Scientist: The target is a PD-(D/E)XK nuclease superfamily protein from Halanaerobium, possibly just one domain of it.

Target sequence: MTEAEMVKICYDKFKVNNNYKNIIREVPFLSRSIDMVLVTHKNEIVSIEFKLKNWKQAIKQALDHKNGADRAYICMPEPPTGFNKLFIEELKERGIGLIEFNPADDAINFIIEAEKNDNRWFPNINSLKDIVNRIANKKIFAI

Starting nanobody, numbered sequentially along the chain: QVQLQESGGGLVQPGGSLRLSCAASGTNLGRSNTGWYRQAPGKERELVASIKPSGGTNYAESVEGRFTISRDNVKNTLYLQMNSLKPEDTAMYYCRDMSAPSWGQGTQVTVSS

Modelled complex:
Amino acid sequence: MTEAEMVKICYDKFKVNNNYKNIIREVPFLSRSIDMVLVTHKNEIVSIEFKLKNWKQAIKQALDHKNGADRAYICMPEPPTGFNKLFIEELKERGIGLIEFNPADDAINFIIEAEKNDNRWFPNINSLKDIVNRIANKKIFAI
Amino acid sequence: QVQLQESGGGLVQPGGSLRLSCAASGTNLGRSNTGWYRQAPGKERELVASIKPSGGTNYAESVEGRFTISRDNVKNTLYLQMNSLKPEDTAMYYCRDMSAPSWGQGTQVTVSS
Repeated sequence: MTEAEMVKICYDKFKVNNNYKNIIREVPFLSRSIDMVLVTHKNEIVSIEFKLKNWKQAIKQALDHKNGADRAYICMPEPPTGFNKLFIEELKERGIGLIEFNPADDAINFIIEAEKNDNRWFPNINSLKDIVNRIANKKIFAI
Repeated sequence: QVQLQESGGGLVQPGGSLRLSCAASGTNLGRSNTGWYRQAPGKERELVASIKPSGGTNYAESVEGRFTISRDNVKNTLYLQMNSLKPEDTAMYYCRDMSAPSWGQGTQVTVSS
């Protein structure tokens, strides 16, 4: 299974229960692309970085998301030996959440809750919110 | 808007039983993994029981054989039958659509003589 296939499956799964106001893939931010952004019904911006194995890179990317997102998550399939203990410790220390993807039944489960990022003094907070709002408004008018 | 409303908690003596309910609106509990969590004072929230869309269930070791999770797809309601309650089961109990990060207000279960 590829990373892109996992992202597609998770996108479809996030859509089915009306838990989110908007779900947007490939959101440009800071000269990079955020794999997925969820907009909650309370208008929180939730970023998700998807990785199959490389949790160190996932943390680096999720930390970049925290410059603009209210909450940042990593989504990964659980390894056969379980998630690395260092990975779990880093997530909790940095306030990054974890979503488990189960490839056997395509289930997604939030297993570590991300902390709300109240230290977003970086000038890009309005940039991500503005980008997300523009994408959401474009979808409304495209009908 | 997705809403989850827990009920059925209360004060009960050791060895007693309670049945918790979680009514859902704005979401279909049959489409994702759903479950019951609990949080005792000063402790982290923990998964107690879960149920898959297929009906497959999982339980924490501390409650296996005593608690039963079930779902009524017609009523869109999740249940937790709790038997043989112990003082260590005292906690705030929350239901959850596990595919979403949000939590309800919970229902208090207190097991005390």

Colleague: The structures and the effects on binding all come from computer prediction rather than measurement.

Scientist: What do S99→N and P101→L do together in the nanobody's CDR3?

Colleague: The modelled interface improves. P101 lay against target Y20 and F110. Leucine also reaches V46 and Y73 and, having the backbone NH that proline lacks, can hydrogen-bond to Y20. N99 keeps serine's contacts with target Y20 and I108 and adds a hydrogen bond to K13's backbone. Credit can't be divided here, but this mutant becomes the template, the design that new mutations build on.

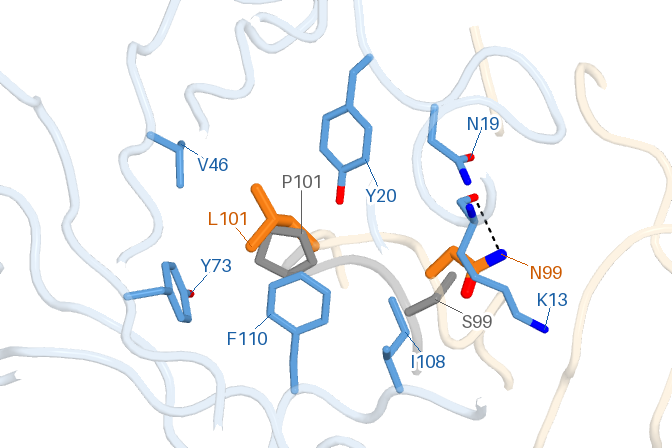
S99→N and P101→L near target K13, Y20, V46, Y73 and F110, with old side chains gray, new ones orange and target residues blue. Throughout, dashed lines are the polar contacts of just the one model drawn; the description keeps to bonds found in a majority of the models.

Scientist: And R96→Y, at the start of CDR3?

Colleague: The modelled interface deteriorates sharply. Arginine only grazed target F110 and E113, yet with tyrosine the nanobody can't be placed reliably. Losing a positive charge near E113 may matter, though such faint contacts explain little.

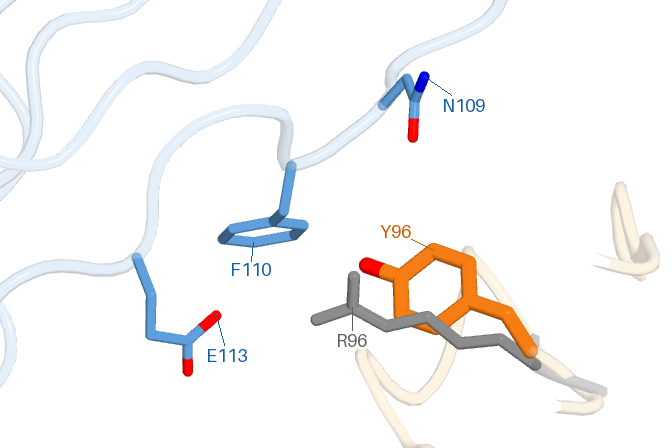
R96→Y, laid onto the template's pose, beside target N109, F110 and E113.

Scientist: What about M98→F with N99→S?

Colleague: Again there is a large deterioration, and no trustworthy binding position. Flexible M98 rested against target N109, while N99 touched K13, Y20 and I108. A rigid ring may fit poorly at 98, but this pair alone can't show that.

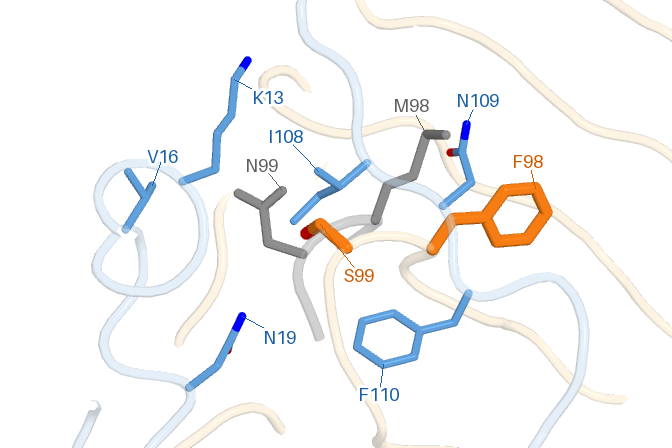
M98→F and N99→S near target K13, I108, N109 and F110.

Scientist: Over in CDR1, how does R31→Y fare?

Colleague: The modelled interface holds steady. Arginine hardly met target V16 and N17. Tyrosine leans on N17, and the nanobody's R96 forms a salt bridge with target E113, without net benefit. The template stays.

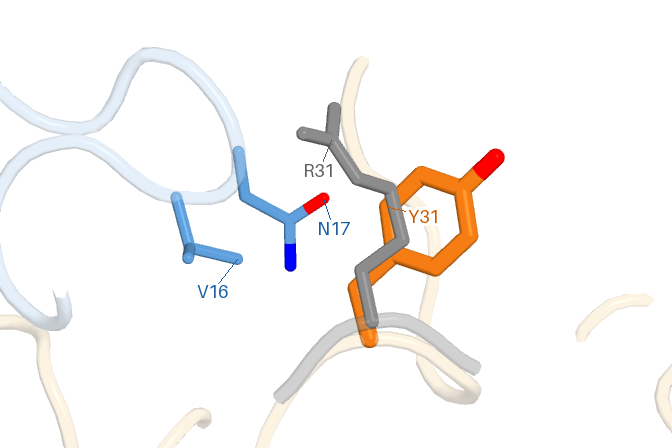
R31→Y beside target V16 and N17.

Scientist: What happens with N99→S alone?

Colleague: It improves the modelled interface and gives a new template. Serine gives up target K13 but keeps Y20 and I108. Its smaller size may let CDR1 settle, since T27, R31 and N33 regain contacts with the target's N17, V16 and N109, respectively. With 99 restored, P101→L accounts for the gain over the start, and M98→F looks responsible for that earlier deterioration.

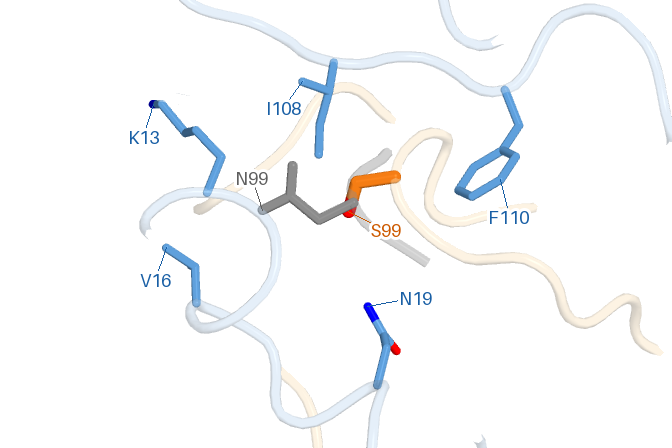
N99→S near target K13, N19 and I108.

Scientist: Take G26→N in CDR1 with R96→N.

Colleague: That pair makes the modelled interface deteriorate badly. Position 26 only skims target N17 and N18 either way. At 96, short, neutral asparagine loses this template's salt bridge to target E113 and finds no lasting contact. That is the likelier cause, though replacing glycine could also strain the loop.

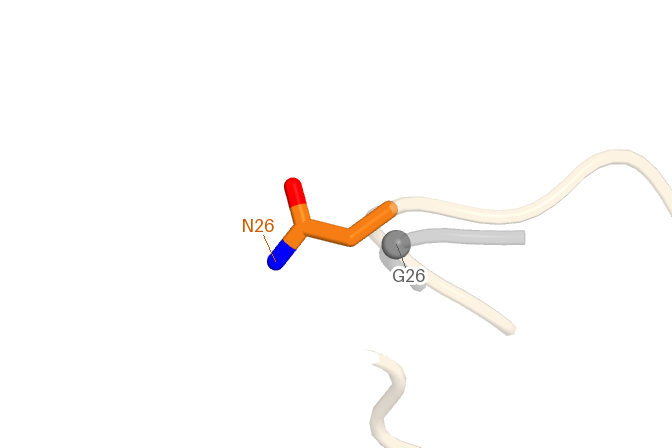
G26→N, with no target residue close enough to be drawn.

Scientist: And N28→I with S32→N, both in CDR1?

Colleague: A steep deterioration follows. Target N17 was hydrogen-bonded to N28's backbone and to S32. Now I28 scarcely reaches it, and N32 only brushes it and target K13. The loop seems to sit less snugly, but neither mutation can be singled out.

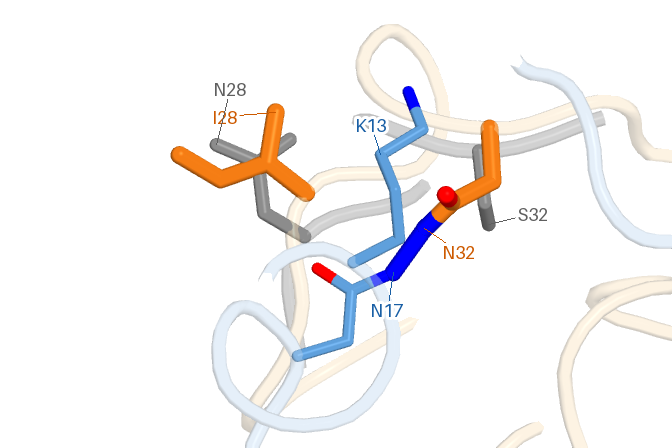
N28→I and S32→N near target K13 and N17.

Scientist: What does T27→S do in the same loop?

Colleague: The modelled interface is essentially unchanged, so threonine stays. Serine still touches target N17 but loses threonine's hydrogen bonds to it, while the nanobody's V2 meets target N19. Those bonds appear dispensable here.

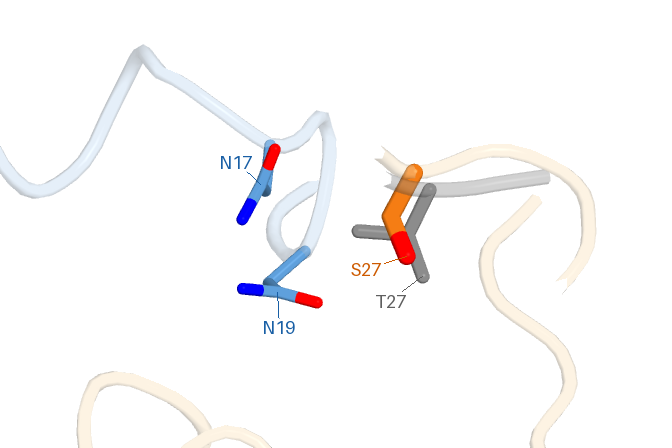
T27→S beside target N17 and N19.

Scientist: How about N28→H with D97→S?

Colleague: The modelled interface deteriorates greatly, and the nanobody's placement becomes uncertain. N28's backbone bonded to target N17, and D97 in CDR3 to both N17 and N19. Both mutations disturb the same polar patch, so either could be responsible.

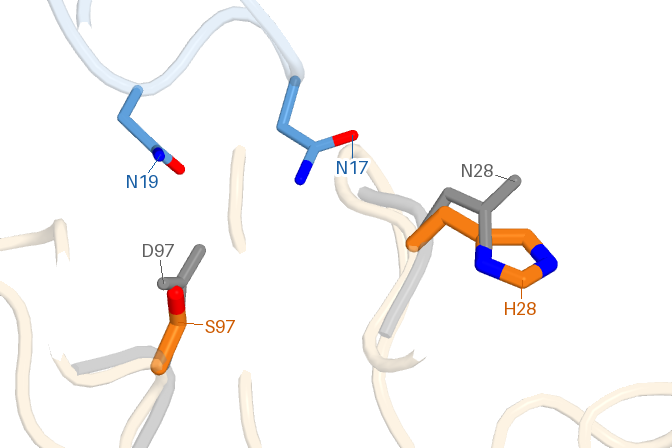
N28→H and D97→S near target N17 and N19.

Scientist: And N28→T with R31→Y?

Colleague: Little changes in the modelled interface. T28 keeps the backbone hydrogen bond to target N17, which needs no particular side chain. Y31 touches target V16, as arginine did, and also N17. Neither is carried forward.

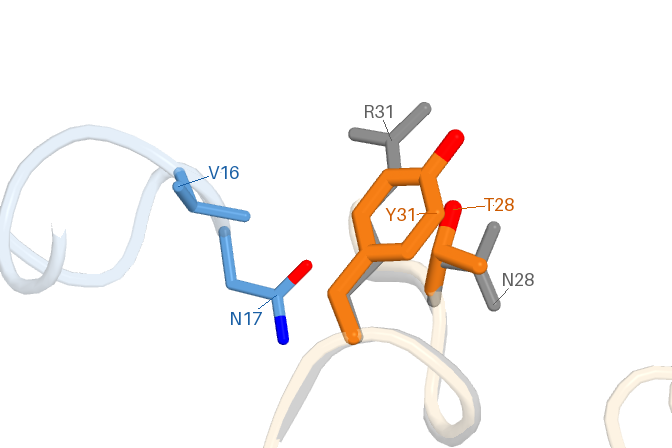
N28→T and R31→Y beside target V16 and N17.

Scientist: What about D97→S by itself?

Colleague: On its own it makes the modelled interface deteriorate severely. Aspartate's carboxylate accepted hydrogen bonds from target N17 and N19. Serine, shorter and uncharged, holds neither, and the nanobody's T27 loses its bond to N17's backbone. D97 seems to anchor this target loop, and its loss could explain the result with N28→H.

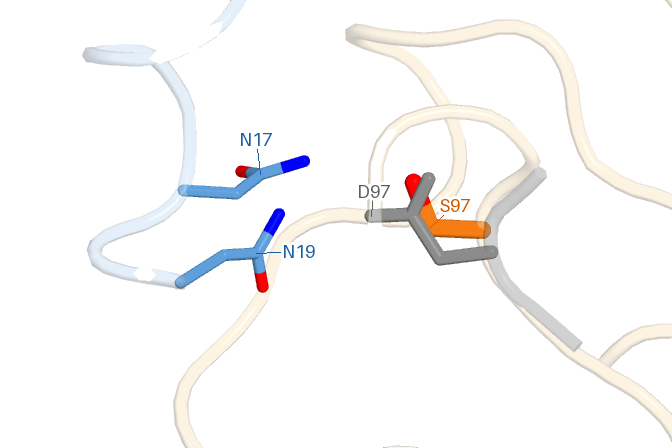
D97→S beside target N17 and N19.

Scientist: Back in CDR1, what comes of N28→K?

Colleague: The modelled interface stays about level, and so the template remains. The backbone bond to target N17 fades, while the nanobody's R31 moves against N17. That bond is apparently not essential.

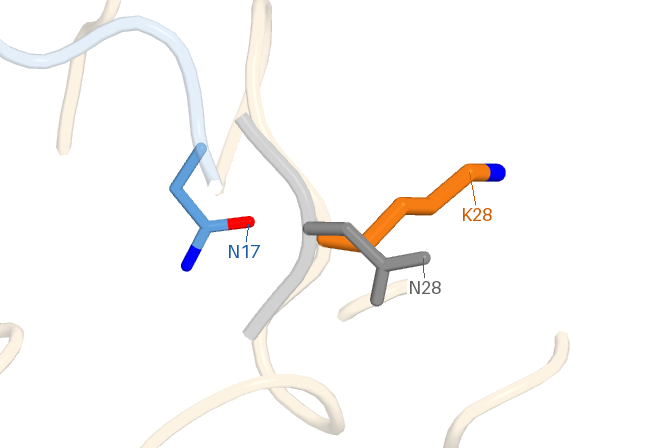
N28→K near target N17.

Scientist: Suppose S32→T and D97→T come together.

Colleague: The deterioration is large, with no dependable arrangement of the complex. S32 bonded to target N17, and D97 to N17 and N19. Threonine, like serine, lacks the carboxylate, so 97 is the stronger suspect, although S32→T isn't tested separately.

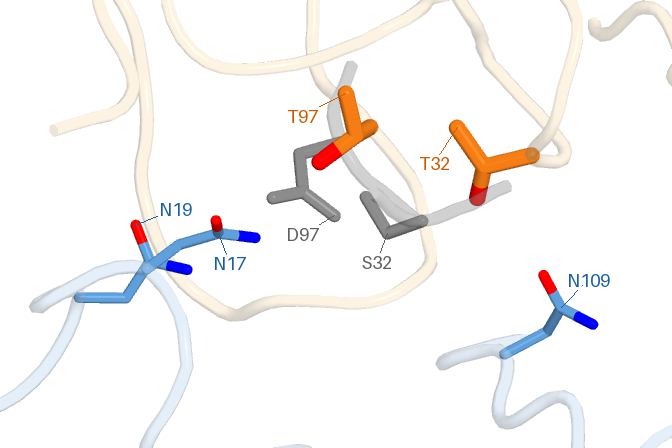
S32→T and D97→T near target N17, N19 and N109.

Scientist: What do N28→R and N33→W do in CDR1?

Colleague: They make the modelled interface deteriorate heavily. R28 loses hold of target N17. W33 replaces asparagine's hydrogen bond to target N109 with a backbone one and lies against N109 and I111, but T27 and R31 lose contacts with target N17 and V16. The bulky ring may shift the loop, though arginine could contribute.

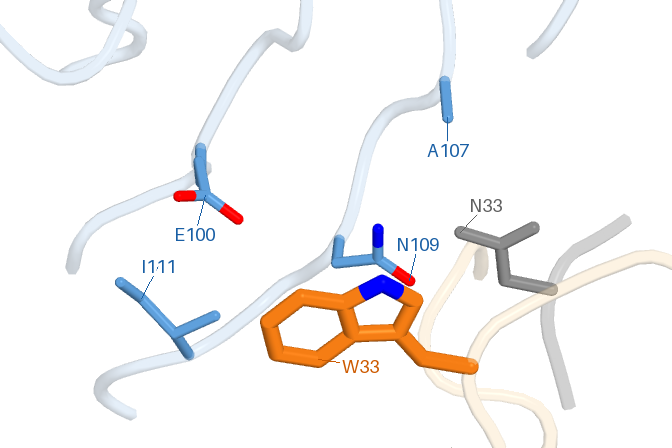
N33→W near target A107, N109 and I111.

Scientist: And S32→F?

Colleague: Here the modelled interface deteriorates strongly. Phenylalanine trades serine's hydrogen bond to target N17 for contact with V16 and N17, and the nanobody's T27 loses N17 altogether. New backbone bonds from G26 and S99 to target N18 and N17 don't compensate. The rigid ring probably forces CDR1 to rearrange.

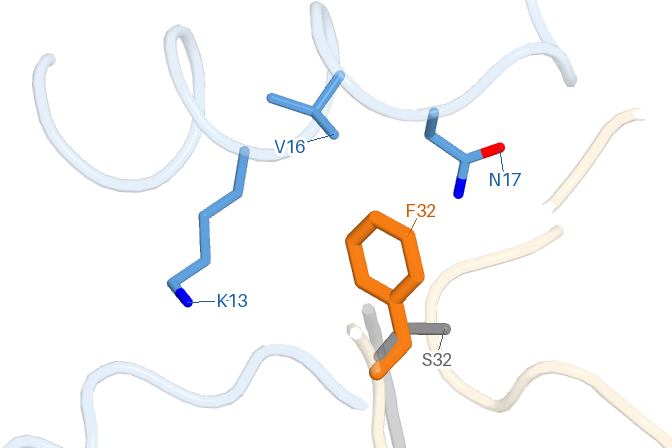
S32→F beside target K13, V16 and N17.

Scientist: What about T27→Y with N28→Q?

Colleague: The modelled interface deteriorates, though more moderately. Y27 touches target N17 without threonine's hydrogen bonds, Q28 drifts from it, and the nanobody's S32 loses its bond too. Losses tolerated separately may add up when the whole loop loosens.

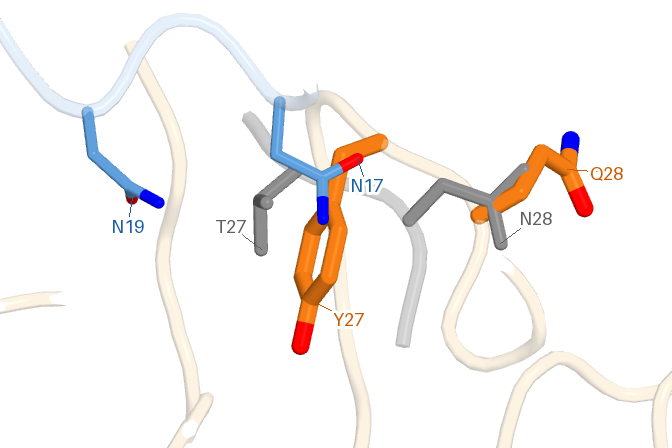
T27→Y and N28→Q near target N17 and N19.

Scientist: How do S32→M and L101→I fare?

Colleague: The modelled interface improves, and this mutant becomes the template. Methionine gives up serine's bond to target N17 and nestles against K13 and V16, perhaps bending into a space that phenylalanine couldn't fit. Isoleucine keeps leucine's contacts with target Y20, V46, Y73 and F110. The new contacts arise at 32, but a better fit at 101 could also contribute.

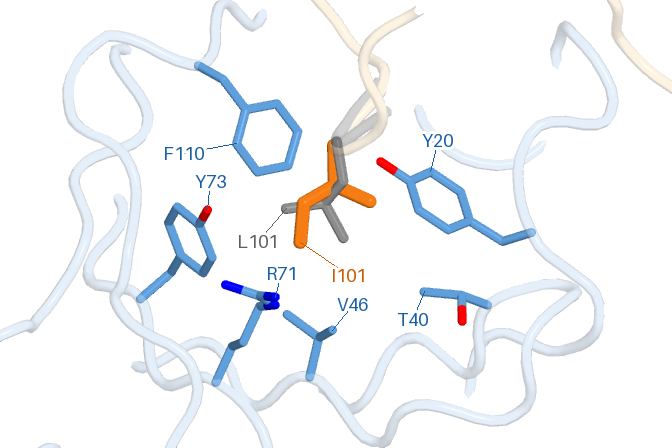
L101→I among target Y20, V46, Y73 and F110.

Scientist: And N33→F with S99→T?

Colleague: Together they bring a major deterioration. F33 exchanges the hydrogen bond to target N109 for contact with A107. T99 keeps target Y20 and I108 and adds F14 and N19, yet the nanobody's T27 and N28 each lose a bond to target N17. Extra bulk at either site may displace CDR1.

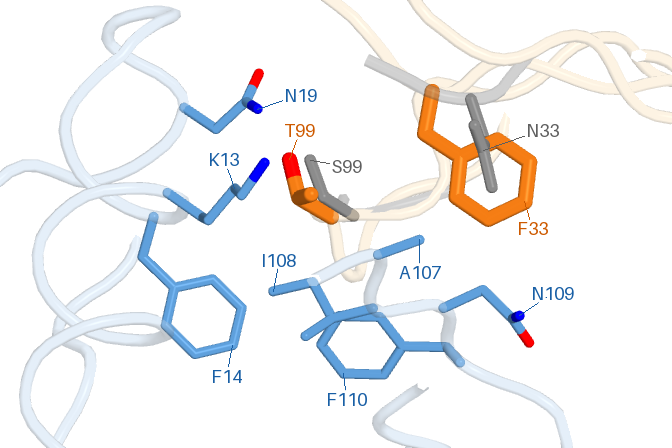
N33→F and S99→T near target F14, N19, A107, I108 and N109.

Scientist: Which design comes out best overall?

Colleague: The template carrying S32→M and P101→I relative to the start. Its modelled interface is greatly improved and confidently predicted.

Final sequence: QVQLQESGGGLVQPGGSLRLSCAASGTNLGRMNTGWYRQAPGKERELVASIKPSGGTNYAESVEGRFTISRDNVKNTLYLQMNSLKPEDTAMYYCRDMSAISWGQGTQVTVSS

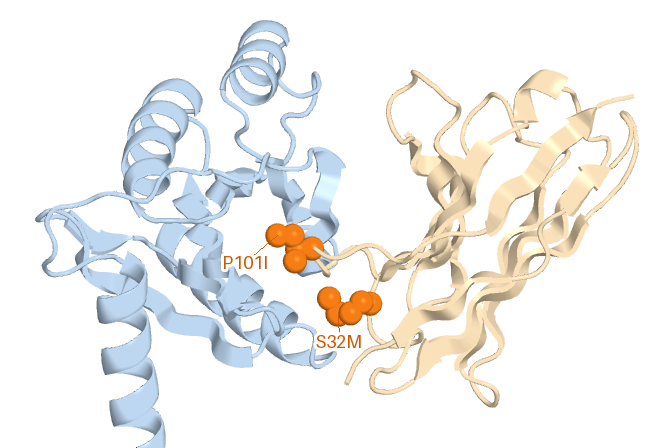
The whole final complex, with the target pale blue, the nanobody pale orange and side chains that differ from the start as orange spheres.

Scientist: So what does this target want from a binder?

Colleague: The predictions favor a CDR3 that pairs polar anchors with a hydrophobic plug. At 101, that means leucine or isoleucine in place of proline, filling the patch of target Y20, V46, Y73 and F110 while the backbone bonds to Y20. They favor aspartate at 97 for target N17 and N19, arginine at 96 for E113, flexible methionine at 98 along N109 and F110, and small serine at 99 beside I108.

In CDR1, they favor a loop that stays close to target N17, with asparagine at 33 bonding to N109. Methionine at 32 appears to suit target K13 and V16, although it is only seen alongside I101. Positions 27, 28 and 31 tolerate some substitutions without gain.

The predictions argue against losing aspartate 97 or arginine 96, and against aromatic rings at 32, probably 98, and possibly 33, where they only appear in paired mutations. Added contacts tend not to help when they cost CDR1 its hold on target N17.